Designing an antibody against FliS

The target is the flagellar protein FliS from Exiguobacterium: MTEQELYAMTPQQLTEVMLTGLVLQYDRAILARDTNRFDEVNERLQKAYQLLDKLQAGLHDDGGIITAQLDALYHYLAEQTLQVYMTPAVLDELLELAEDLRVTWQAAQTVDRPLVRAAHHQRYEGMEYE

The starting binder is an antibody Fv with heavy and light chains: VH: QVQLQQSGAELVRPGTSVKISCKASGYNFTGGSSGWVKQRPGHGLEWIGDIINLFGSANYNEKFKGKATLTADTSSSTAYMQLSSLTSEDSAVYFCATNFSFANYWGQGTTLTVSS VL: DIQMTQSSSSFSVSLGDRTTITCKASEDIKKYVAWFQQKPGNAPRLLISGASSLATGVPSRFSGSGSGKDYTLSITSLQTEDVATYYCQQNAKKPLTFGGGTKLEIK

Folding the sequences together gives this model.
Amino acid sequence: MTEQELYAMTPQQLTEVMLTGLVLQYDRAILARDTNRFDEVNERLQKAYQLLDKLQAGLHDDGGIITAQLDALYHYLAEQTLQVYMTPAVLDELLELAEDLRVTWQAAQTVDRPLVRAAHHQRYEGMEYE
Amino acid sequence: QVQLQQSGAELVRPGTSVKISCKASGYNFTGGSSGWVKQRPGHGLEWIGDIINLFGSANYNEKFKGKATLTADTSSSTAYMQLSSLTSEDSAVYFCATNFSFANYWGQGTTLTVSS
Amino acid sequence: DIQMTQSSSSFSVSLGDRTTITCKASEDIKKYVAWFQQKPGNAPRLLISGASSLATGVPSRFSGSGSGKDYTLSITSLQTEDVATYYCQQNAKKPLTFGGGTKLEIK
Repeated sequence: MTEQELYAMTPQQLTEVMLTGLVLQYDRAILARDTNRFDEVNERLQKAYQLLDKLQAGLHDDGGIITAQLDALYHYLAEQTLQVYMTPAVLDELLELAEDLRVTWQAAQTVDRPLVRAAHHQRYEGMEYE
Repeated sequence: QVQLQQSGAELVRPGTSVKISCKASGYNFTGGSSGWVKQRPGHGLEWIGDIINLFGSANYNEKFKGKATLTADTSSSTAYMQLSSLTSEDSAVYFCATNFSFANYWGQGTTLTVSS
Repeated sequence: DIQMTQSSSSFSVSLGDRTTITCKASEDIKKYVAWFQQKPGNAPRLLISGASSLATGVPSRFSGSGSGKDYTLSITSLQTEDVATYYCQQNAKKPLTFGGGTKLEIK
């Protein structure tokens, strides 16, 4: 993907690209984990964390509740990404959540409701008041 | 060189509180976690809990909820465990530990003696 | 909580011999198992993670195996520095739990 193609993307298209990248990193991390390649697991987790940081930085404070819910979901995913170093089984849940978010984001763009459904797919336990 | 340096031995009275420190060096503490383990003679190793240093989010073994409080100060690269309402059952060696980039490191241990 | 059981609390082995230490989980832990070595007065040291992956700097005479609920740590060509207590730990889910430990002594 060229730098010029990136600058031509809408924020919604850029988010979709980053979510697709996130899913890829978790998927590759699972493959590496299951074959005890922990140096690659670490590399993939670092890349996933960077993508989540960029996804959070791309949010505008113009969506109110939806932006706040998406920010909280990205924060949850980022925290859980760091939990993998202690409990590697968490990766399976991370892939499921990232894939759900990606699919919901894609579907919402075809019906012009990109943020509401992603917020509703947020993990209940990770968002409960603690 | 990765190092976890714990605070020194403590001799305290029942009913008081103590705060054990674990100062990290040689790695990105902010991007890491801090775990805590209790060891008493005859009881082996017990996981107390862990904390994600950047987020301050702690997970506790149910046995230690209300007893232990975990915090982290990223500006000083130091993790803390406070133990409250101390009893003789809290007399033990306490370790901090981390899994940074899947490499495992431990502090030297802190001996706590709760004496009546 | 997942219980980790080490059936032998201690045993003696001759220098140069092979020995195995076993650990049984109360449920399938899918190879999310680590093995630690601890000598008196010291912190534990990671030997094996992921049931079979040797940690950096650990001699190749150590190895791990197992699946499901049953896991083993093997030490070949036993040396004097291997006198220690060995713990298994599951990290499949929290709370993380350790086995009771197996103390290894030289005859």

The site is mostly helical. Heavy CDR-H3 meets the target's Phe38 to Leu45, Val84 and Tyr85. CDR-H2 lies against Tyr49 and the stretch from His75 to Met86, while the light chain reaches Arg33, Asn36, Gln83 and Met86 to Ala89.

Every structure here is a computer model, and every outcome is a prediction drawn from such models, not a measurement. Numbering runs sequentially along each chain. Binder residues are marked heavy or light, and the rest belong to FliS. Each variant is built from and compared with the reference, the best design so far.

What happens with heavy Ser57→His and light Tyr32→Arg? The predicted effect is strongly negative. In the reference, heavy Ser57 hydrogen-bonds to Glu79, and light Tyr32 bonds to Arg33 while resting against it, Pro88 and Ala89. The variant has no reliable placement on FliS. An arginine facing Arg33 may be repelled, though either swap could be responsible.

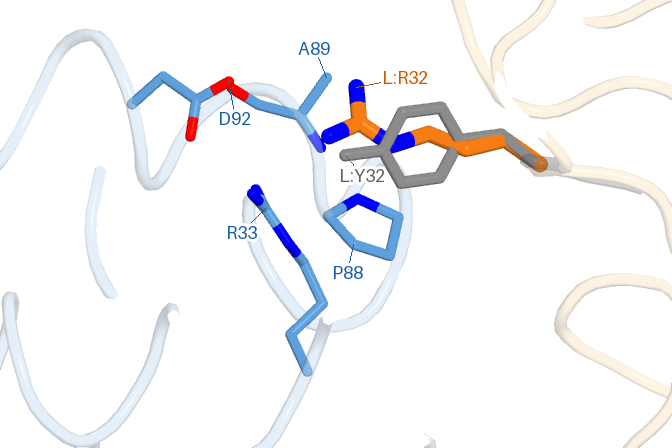
Light Tyr32→Arg laid onto the reference pose near Arg33, Pro88 and Ala89, with the old side chain gray, the new one orange and target residues blue. The close-ups each come from a single predicted structure, whose polar contacts are dashed; only those that persist from model to model count as bonds in the text.

How do light Lys94→Trp and light Leu96→Thr fare in CDR-L3? The variant ranks far worse. Light Lys94 hydrogen-bonds to Gln83 and lies against Thr87, which light Leu96 only grazes. The new contacts are uncertain, but a rigid tryptophan may be unable to copy lysine's flexible reach.

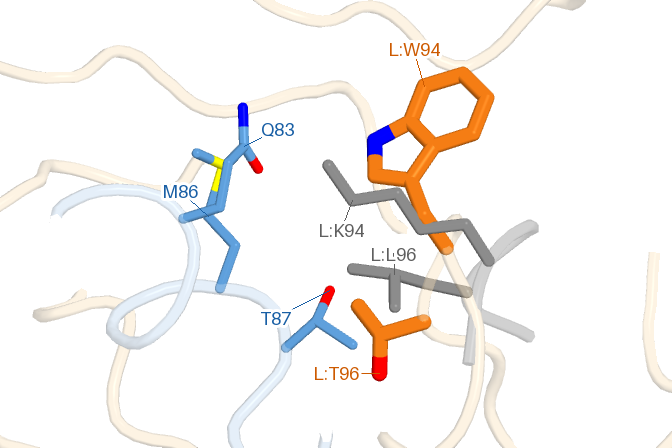
Light Lys94→Trp and Leu96→Thr beside Gln83, Met86 and Thr87.

What about heavy Phe102→Ala with light Ser53→Phe? This is expected to be a much weaker binder. The heavy Phe102 ring nestles among Phe38, Val41, Asn42, Leu45, Val84 and Tyr85, and light Ser53 touches Asn36. No dependable complex emerges. Alanine would leave that largely hydrophobic pocket empty, and the new ring in CDR-L2 may add crowding.

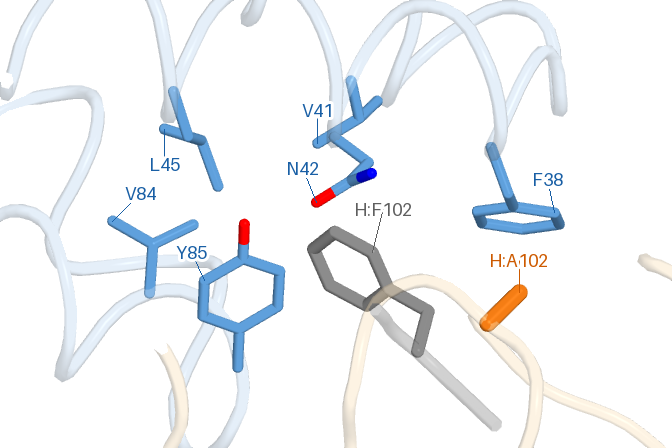
Heavy Phe102→Ala among Phe38, Val41, Leu45 and Tyr85.

Where does heavy Phe102→Asn lead, alongside light Ser49→Ile in the framework? It comes out far behind in the prediction. The small, polar asparagine only skims Phe38 and Asp39, and hydrogen bonds to Asn42 and the backbones of Tyr85 and Met86 disappear. Light Ile49 meets Phe38 more fully than serine does, and heavy Leu54 gains Tyr49, but these contacts apparently cannot replace a filled pocket.

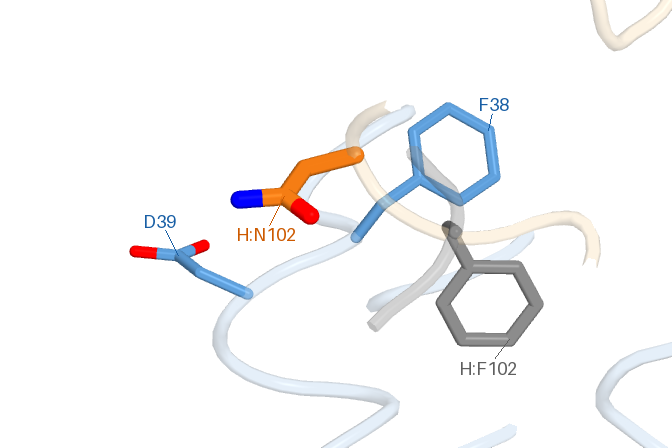
Heavy Phe102→Asn near Phe38 and Asp39, with the old binder laid onto the new pose.

What follows from light Ser53→Ala and light Asn91→Ala? The variant ranks much worse. Light Ala53 keeps the contact with Asn36. Light Ala91, however, cannot make asparagine's hydrogen bond to the Met86 backbone, and light Lys94 loses its contact with Thr87. That bond may hold CDR-L3 in position.

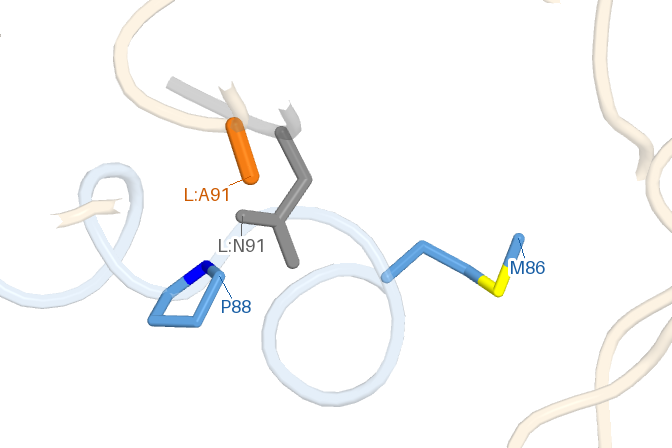
Light Asn91→Ala beside Met86 and Pro88.

How does the model treat heavy Ile52→Leu with light Lys93→Asn? The predicted effect is positive, and both swaps enter the reference. Heavy Leu52 keeps isoleucine's contacts with Glu79, Leu82 and Gln83 but gives up Met86. Neither residue at light 93 touches FliS consistently. Leucine's different branching may suit the helix surface, but the contacts do not explain the gain.

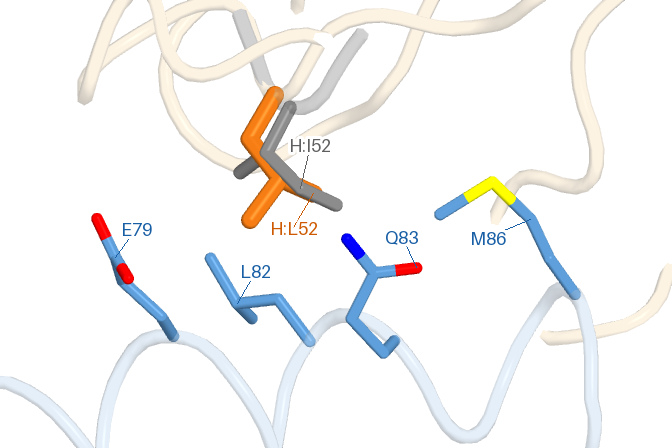
Heavy Ile52→Leu beside Glu79, Leu82, Gln83 and Met86.

What do heavy Leu52→Gly and heavy Ser101→Gln do together? They come out well behind, a large predicted loss. Heavy Gln101 keeps serine's hydrogen bond to Asn42 and adds packing against Asn42 and Tyr85. Heavy Gly52 scarcely reaches Gln83, while heavy Phe55 loses Tyr49 and Leu82 and heavy Phe102 loses Val84. Removing the leucine probably loosens the packing around it.

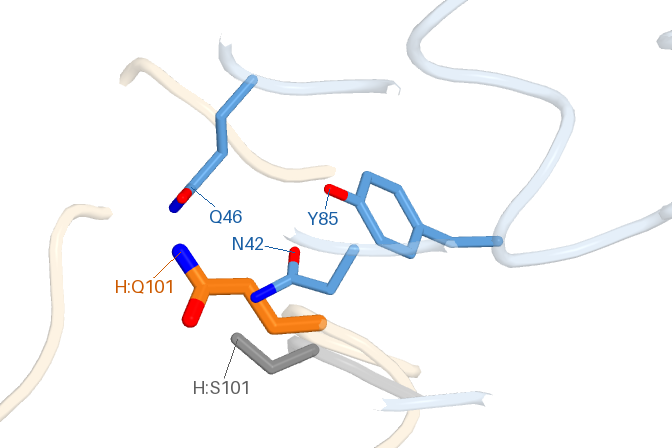
Heavy Ser101→Gln near Asn42, Gln46 and Tyr85.

What is the result of heavy Phe102→Asp with light Ala92→Ile? The model expects a far weaker binder. Heavy Asp102 retains only Phe38 from the pocket, and heavy Ser101 loses its bond to Asn42. Light Ile92, like the alanine, stays at the fringe near Ala89. Burying a charge is costly, which may be why aspartate does not fill the ring's place.

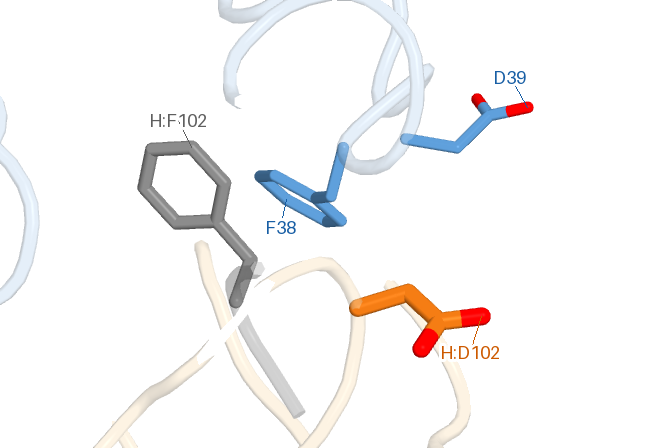
Heavy Phe102→Asp near Phe38 and Asp39, with the old binder laid onto the new pose.

How about heavy Ser101→Tyr and light Asn91→Ser? The pair ranks far worse. Both original residues make hydrogen bonds, to Asn42 and the Met86 backbone respectively, and the variant settles into no trustworthy arrangement. Tyrosine may be too bulky for the first role, or serine too short for the second.

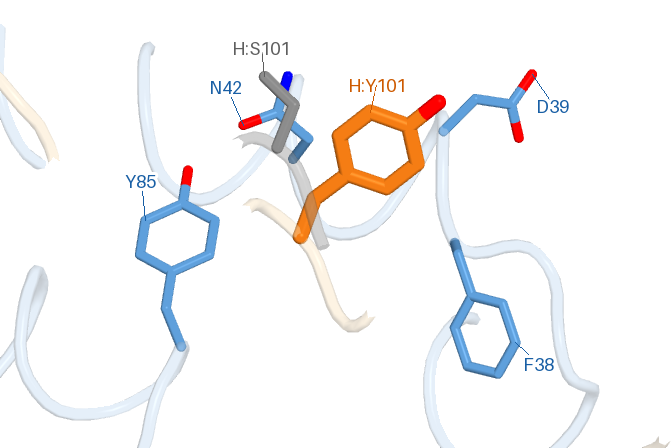
Heavy Ser101→Tyr near Phe38, Asn42 and Tyr85.

What happens when heavy Ser101→Gln accompanies light Ala92→Leu? This variant comes out ahead in the prediction and becomes the reference, carrying both swaps forward. Heavy Gln101 again bonds to Asn42, and its longer side chain lies against Asn42 and Tyr85. Light Leu92 just brushes Thr87 and Ala89. The contacts point to glutamine, though its share is not isolated. They also suggest that heavy Gly52 was the trouble in the earlier pairing.

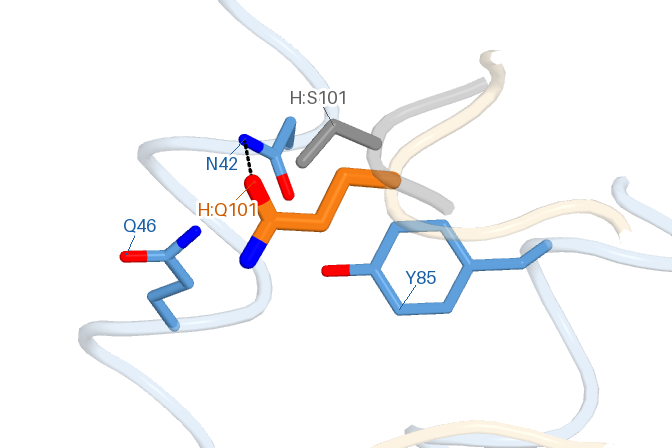
Heavy Ser101→Gln with Asn42, Gln46 and Tyr85.

Where do heavy Ser33→Met and light Tyr32→Asp leave the design? The predicted effect is sharply negative. The binder shifts, with heavy Met33 touching Leu82 where serine touched Met86. Light Asp32 bonds to Thr87 rather than Arg33, and tyrosine's packing is gone. Heavy Asn28 and Gly31 gain bonds to Gln46, but heavy Leu52 loses Leu82 and Gln83. Heavy Asp50 leaves Met86 and approaches Glu79, where the like charges probably repel.

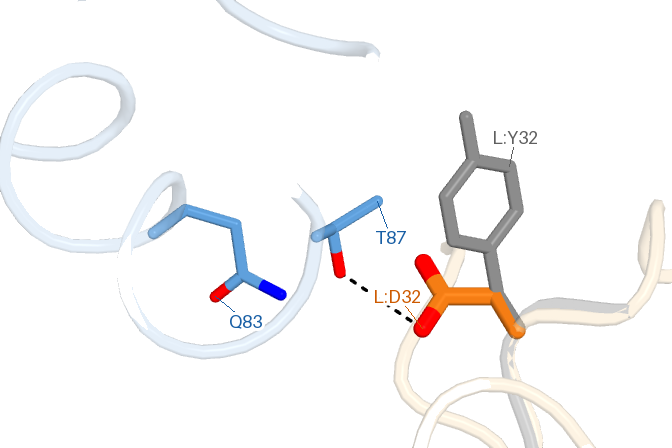
Light Tyr32→Asp near Gln83 and Thr87, with the old binder laid onto the new pose.

What comes of light Gly50→Gln with light Lys94→Ile? The variant is expected to be a weaker binder. Light Gln50 lies against Asn36 and Phe38, where glycine hardly reaches, but light Ile94 cannot bond to Gln83 and only grazes Thr87. Heavy Ser57 and Asn59 gain bonds to Glu79 and Gln83, while heavy Gln101 loses its bond to Asn42, heavy Asp50 leaves Met86 and heavy Leu52 leaves Gln83. The losses seem to outweigh the gains.

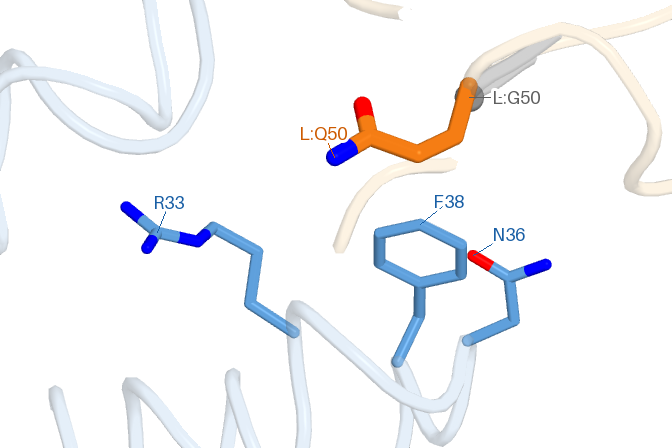
Light Gly50→Gln near Arg33, Asn36 and Phe38.

How do heavy Leu52→Ala and light Ser53→Ala compare with the reference? They rank worse. Light Ala53 still touches Asn36, but heavy Ala52 makes no lasting contact, and heavy Gln101 loses its Asn42 bond and Tyr85 packing. Bonds form from heavy Ser57 to Glu79 and from heavy Asn99 to the Tyr85 backbone. As with glycine, heavy 52 appears too small to reach the helix.

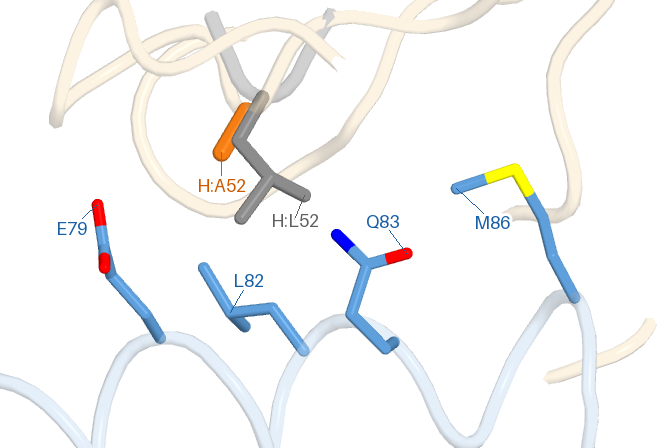
Heavy Leu52→Ala beside Glu79, Leu82, Gln83 and Met86.

What changes with light Tyr32→Trp and light Ser53→Val? The prediction is about level, so the reference stays. Light Trp32 still covers Arg33 and Pro88, though it lacks the Arg33 hydrogen bond and the Ala89 contact. Light Val53 keeps touching Asn36. Light Ser52 loses its bond to Asn36 as heavy Ser57 gains one to Glu79. At light 32, an aromatic face may matter more than the hydroxyl.

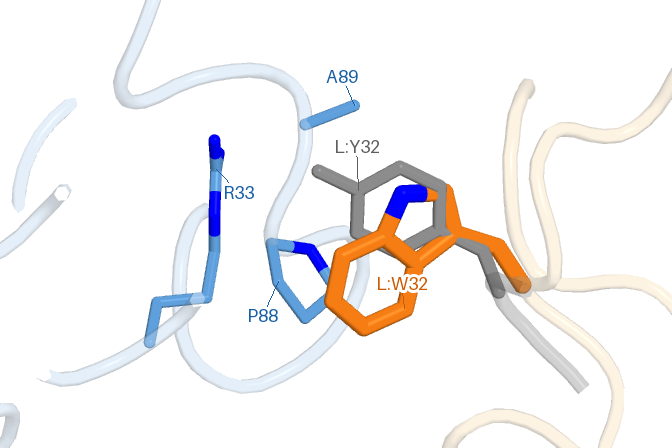
Light Tyr32→Trp beside Arg33, Pro88 and Ala89.

What does heavy Phe102→Leu do in company with light Lys94→His? The variant falls far behind in the prediction. Heavy Leu102 reaches Phe38, Val41 and Tyr85 but misses Asn42, Leu45 and Val84. Light His94 keeps Thr87 without bonding to Gln83, and the bonds from heavy Gln101 and light Asn91 also vanish. Hydrophobicity alone may not suffice in a pocket that fits a broad, flat ring.

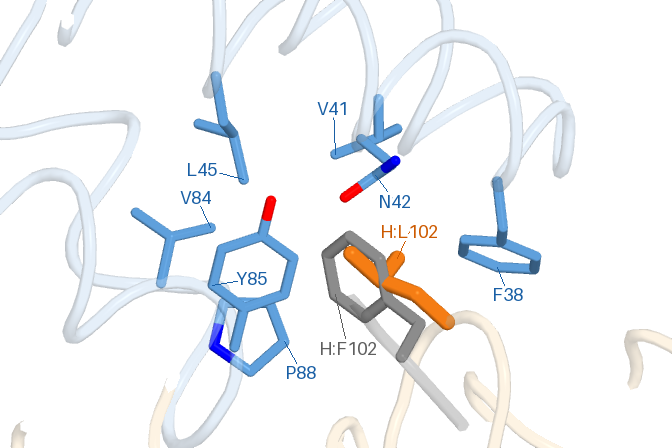
Heavy Phe102→Leu among Phe38, Val41, Leu45, Val84 and Tyr85.

How does heavy Asn99→Lys fare with light Ser53→Arg? The predicted effect is heavily negative. In the reference, heavy Asn99 only lightly touches Tyr85 and Met86, and light Ser53 sits against Asn36. The model cannot place the variant with confidence. Either long, positively charged side chain may be hard to fit beside these uncharged residues.

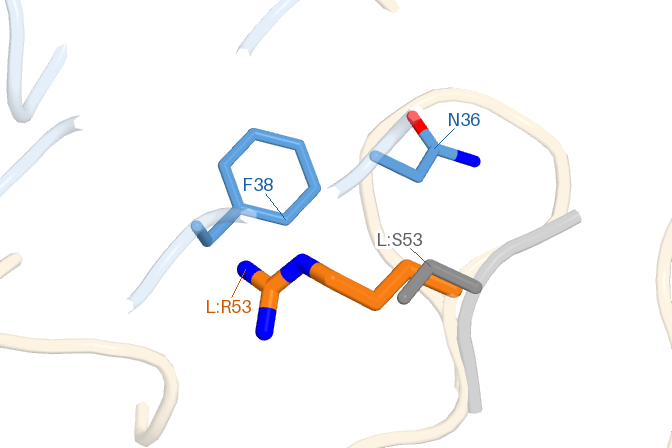
Light Ser53→Arg laid onto the reference pose near Asn36 and Phe38.

What about heavy Ser57→Gly with light Ser53→Tyr? This variant ranks much worse. Heavy Ser57 makes only a glancing contact with Glu79 in the reference, light Ser53 meets Asn36, and the variant's position is unresolved. Tyrosine may crowd Asn36, as phenylalanine and arginine might, though glycine could also loosen CDR-H2.

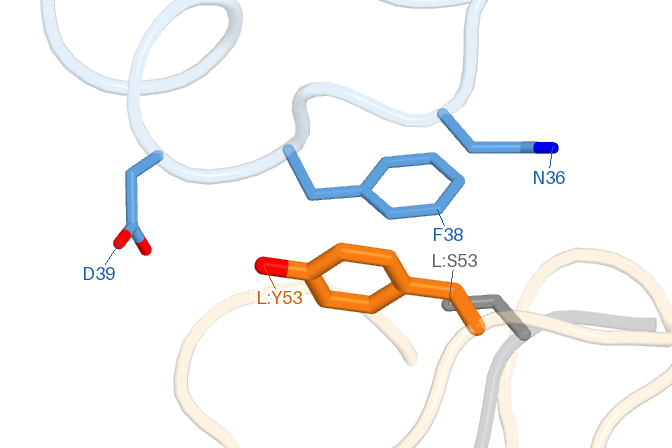
Light Ser53→Tyr near Asn36, Phe38 and Asp39.

The best design overall carries heavy Ile52→Leu, heavy Ser101→Gln, light Ala92→Leu and light Lys93→Asn. It ranks far better than the start, and its interface is modelled with confidence.

Its sequence is: VH: QVQLQQSGAELVRPGTSVKISCKASGYNFTGGSSGWVKQRPGHGLEWIGDILNLFGSANYNEKFKGKATLTADTSSSTAYMQLSSLTSEDSAVYFCATNFQFANYWGQGTTLTVSS VL: DIQMTQSSSSFSVSLGDRTTITCKASEDIKKYVAWFQQKPGNAPRLLISGASSLATGVPSRFSGSGSGKDYTLSITSLQTEDVATYYCQQNLNKPLTFGGGTKLEIK

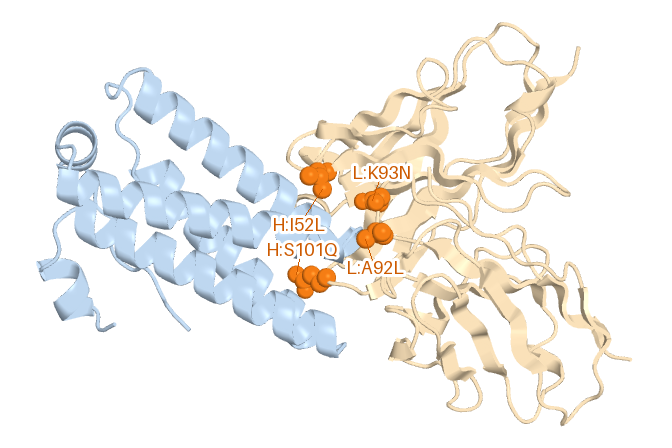
The whole final complex, with the target pale blue, the binder pale orange and side chains that differ from the start as orange spheres.

What does FliS want from a binder? Because the swaps come in pairs, each preference is an inference. The predictions most consistently favor phenylalanine at heavy 102, filling the pocket lined by Phe38, Val41, Leu45, Val84 and Tyr85. Next to it, they favor glutamine at heavy 101, which both bonds to Asn42 and packs against Tyr85. Heavy 52 suits a substantial aliphatic side chain such as leucine against Glu79, Leu82 and Gln83. Heavy Phe55 covers the neighboring surface, though it is never varied.

On the light chain, the predictions favor an aromatic ring at 32 over Arg33 and Pro88, asparagine at 91 for the Met86 backbone, and lysine at 94 for Gln83. They disfavor smaller or polar replacements at heavy 102, glycine or alanine at heavy 52, a charge at light 32 and bulky residues at light 53. They also weigh against gaining contacts at the rim at the cost of the central packing and hydrogen bonds.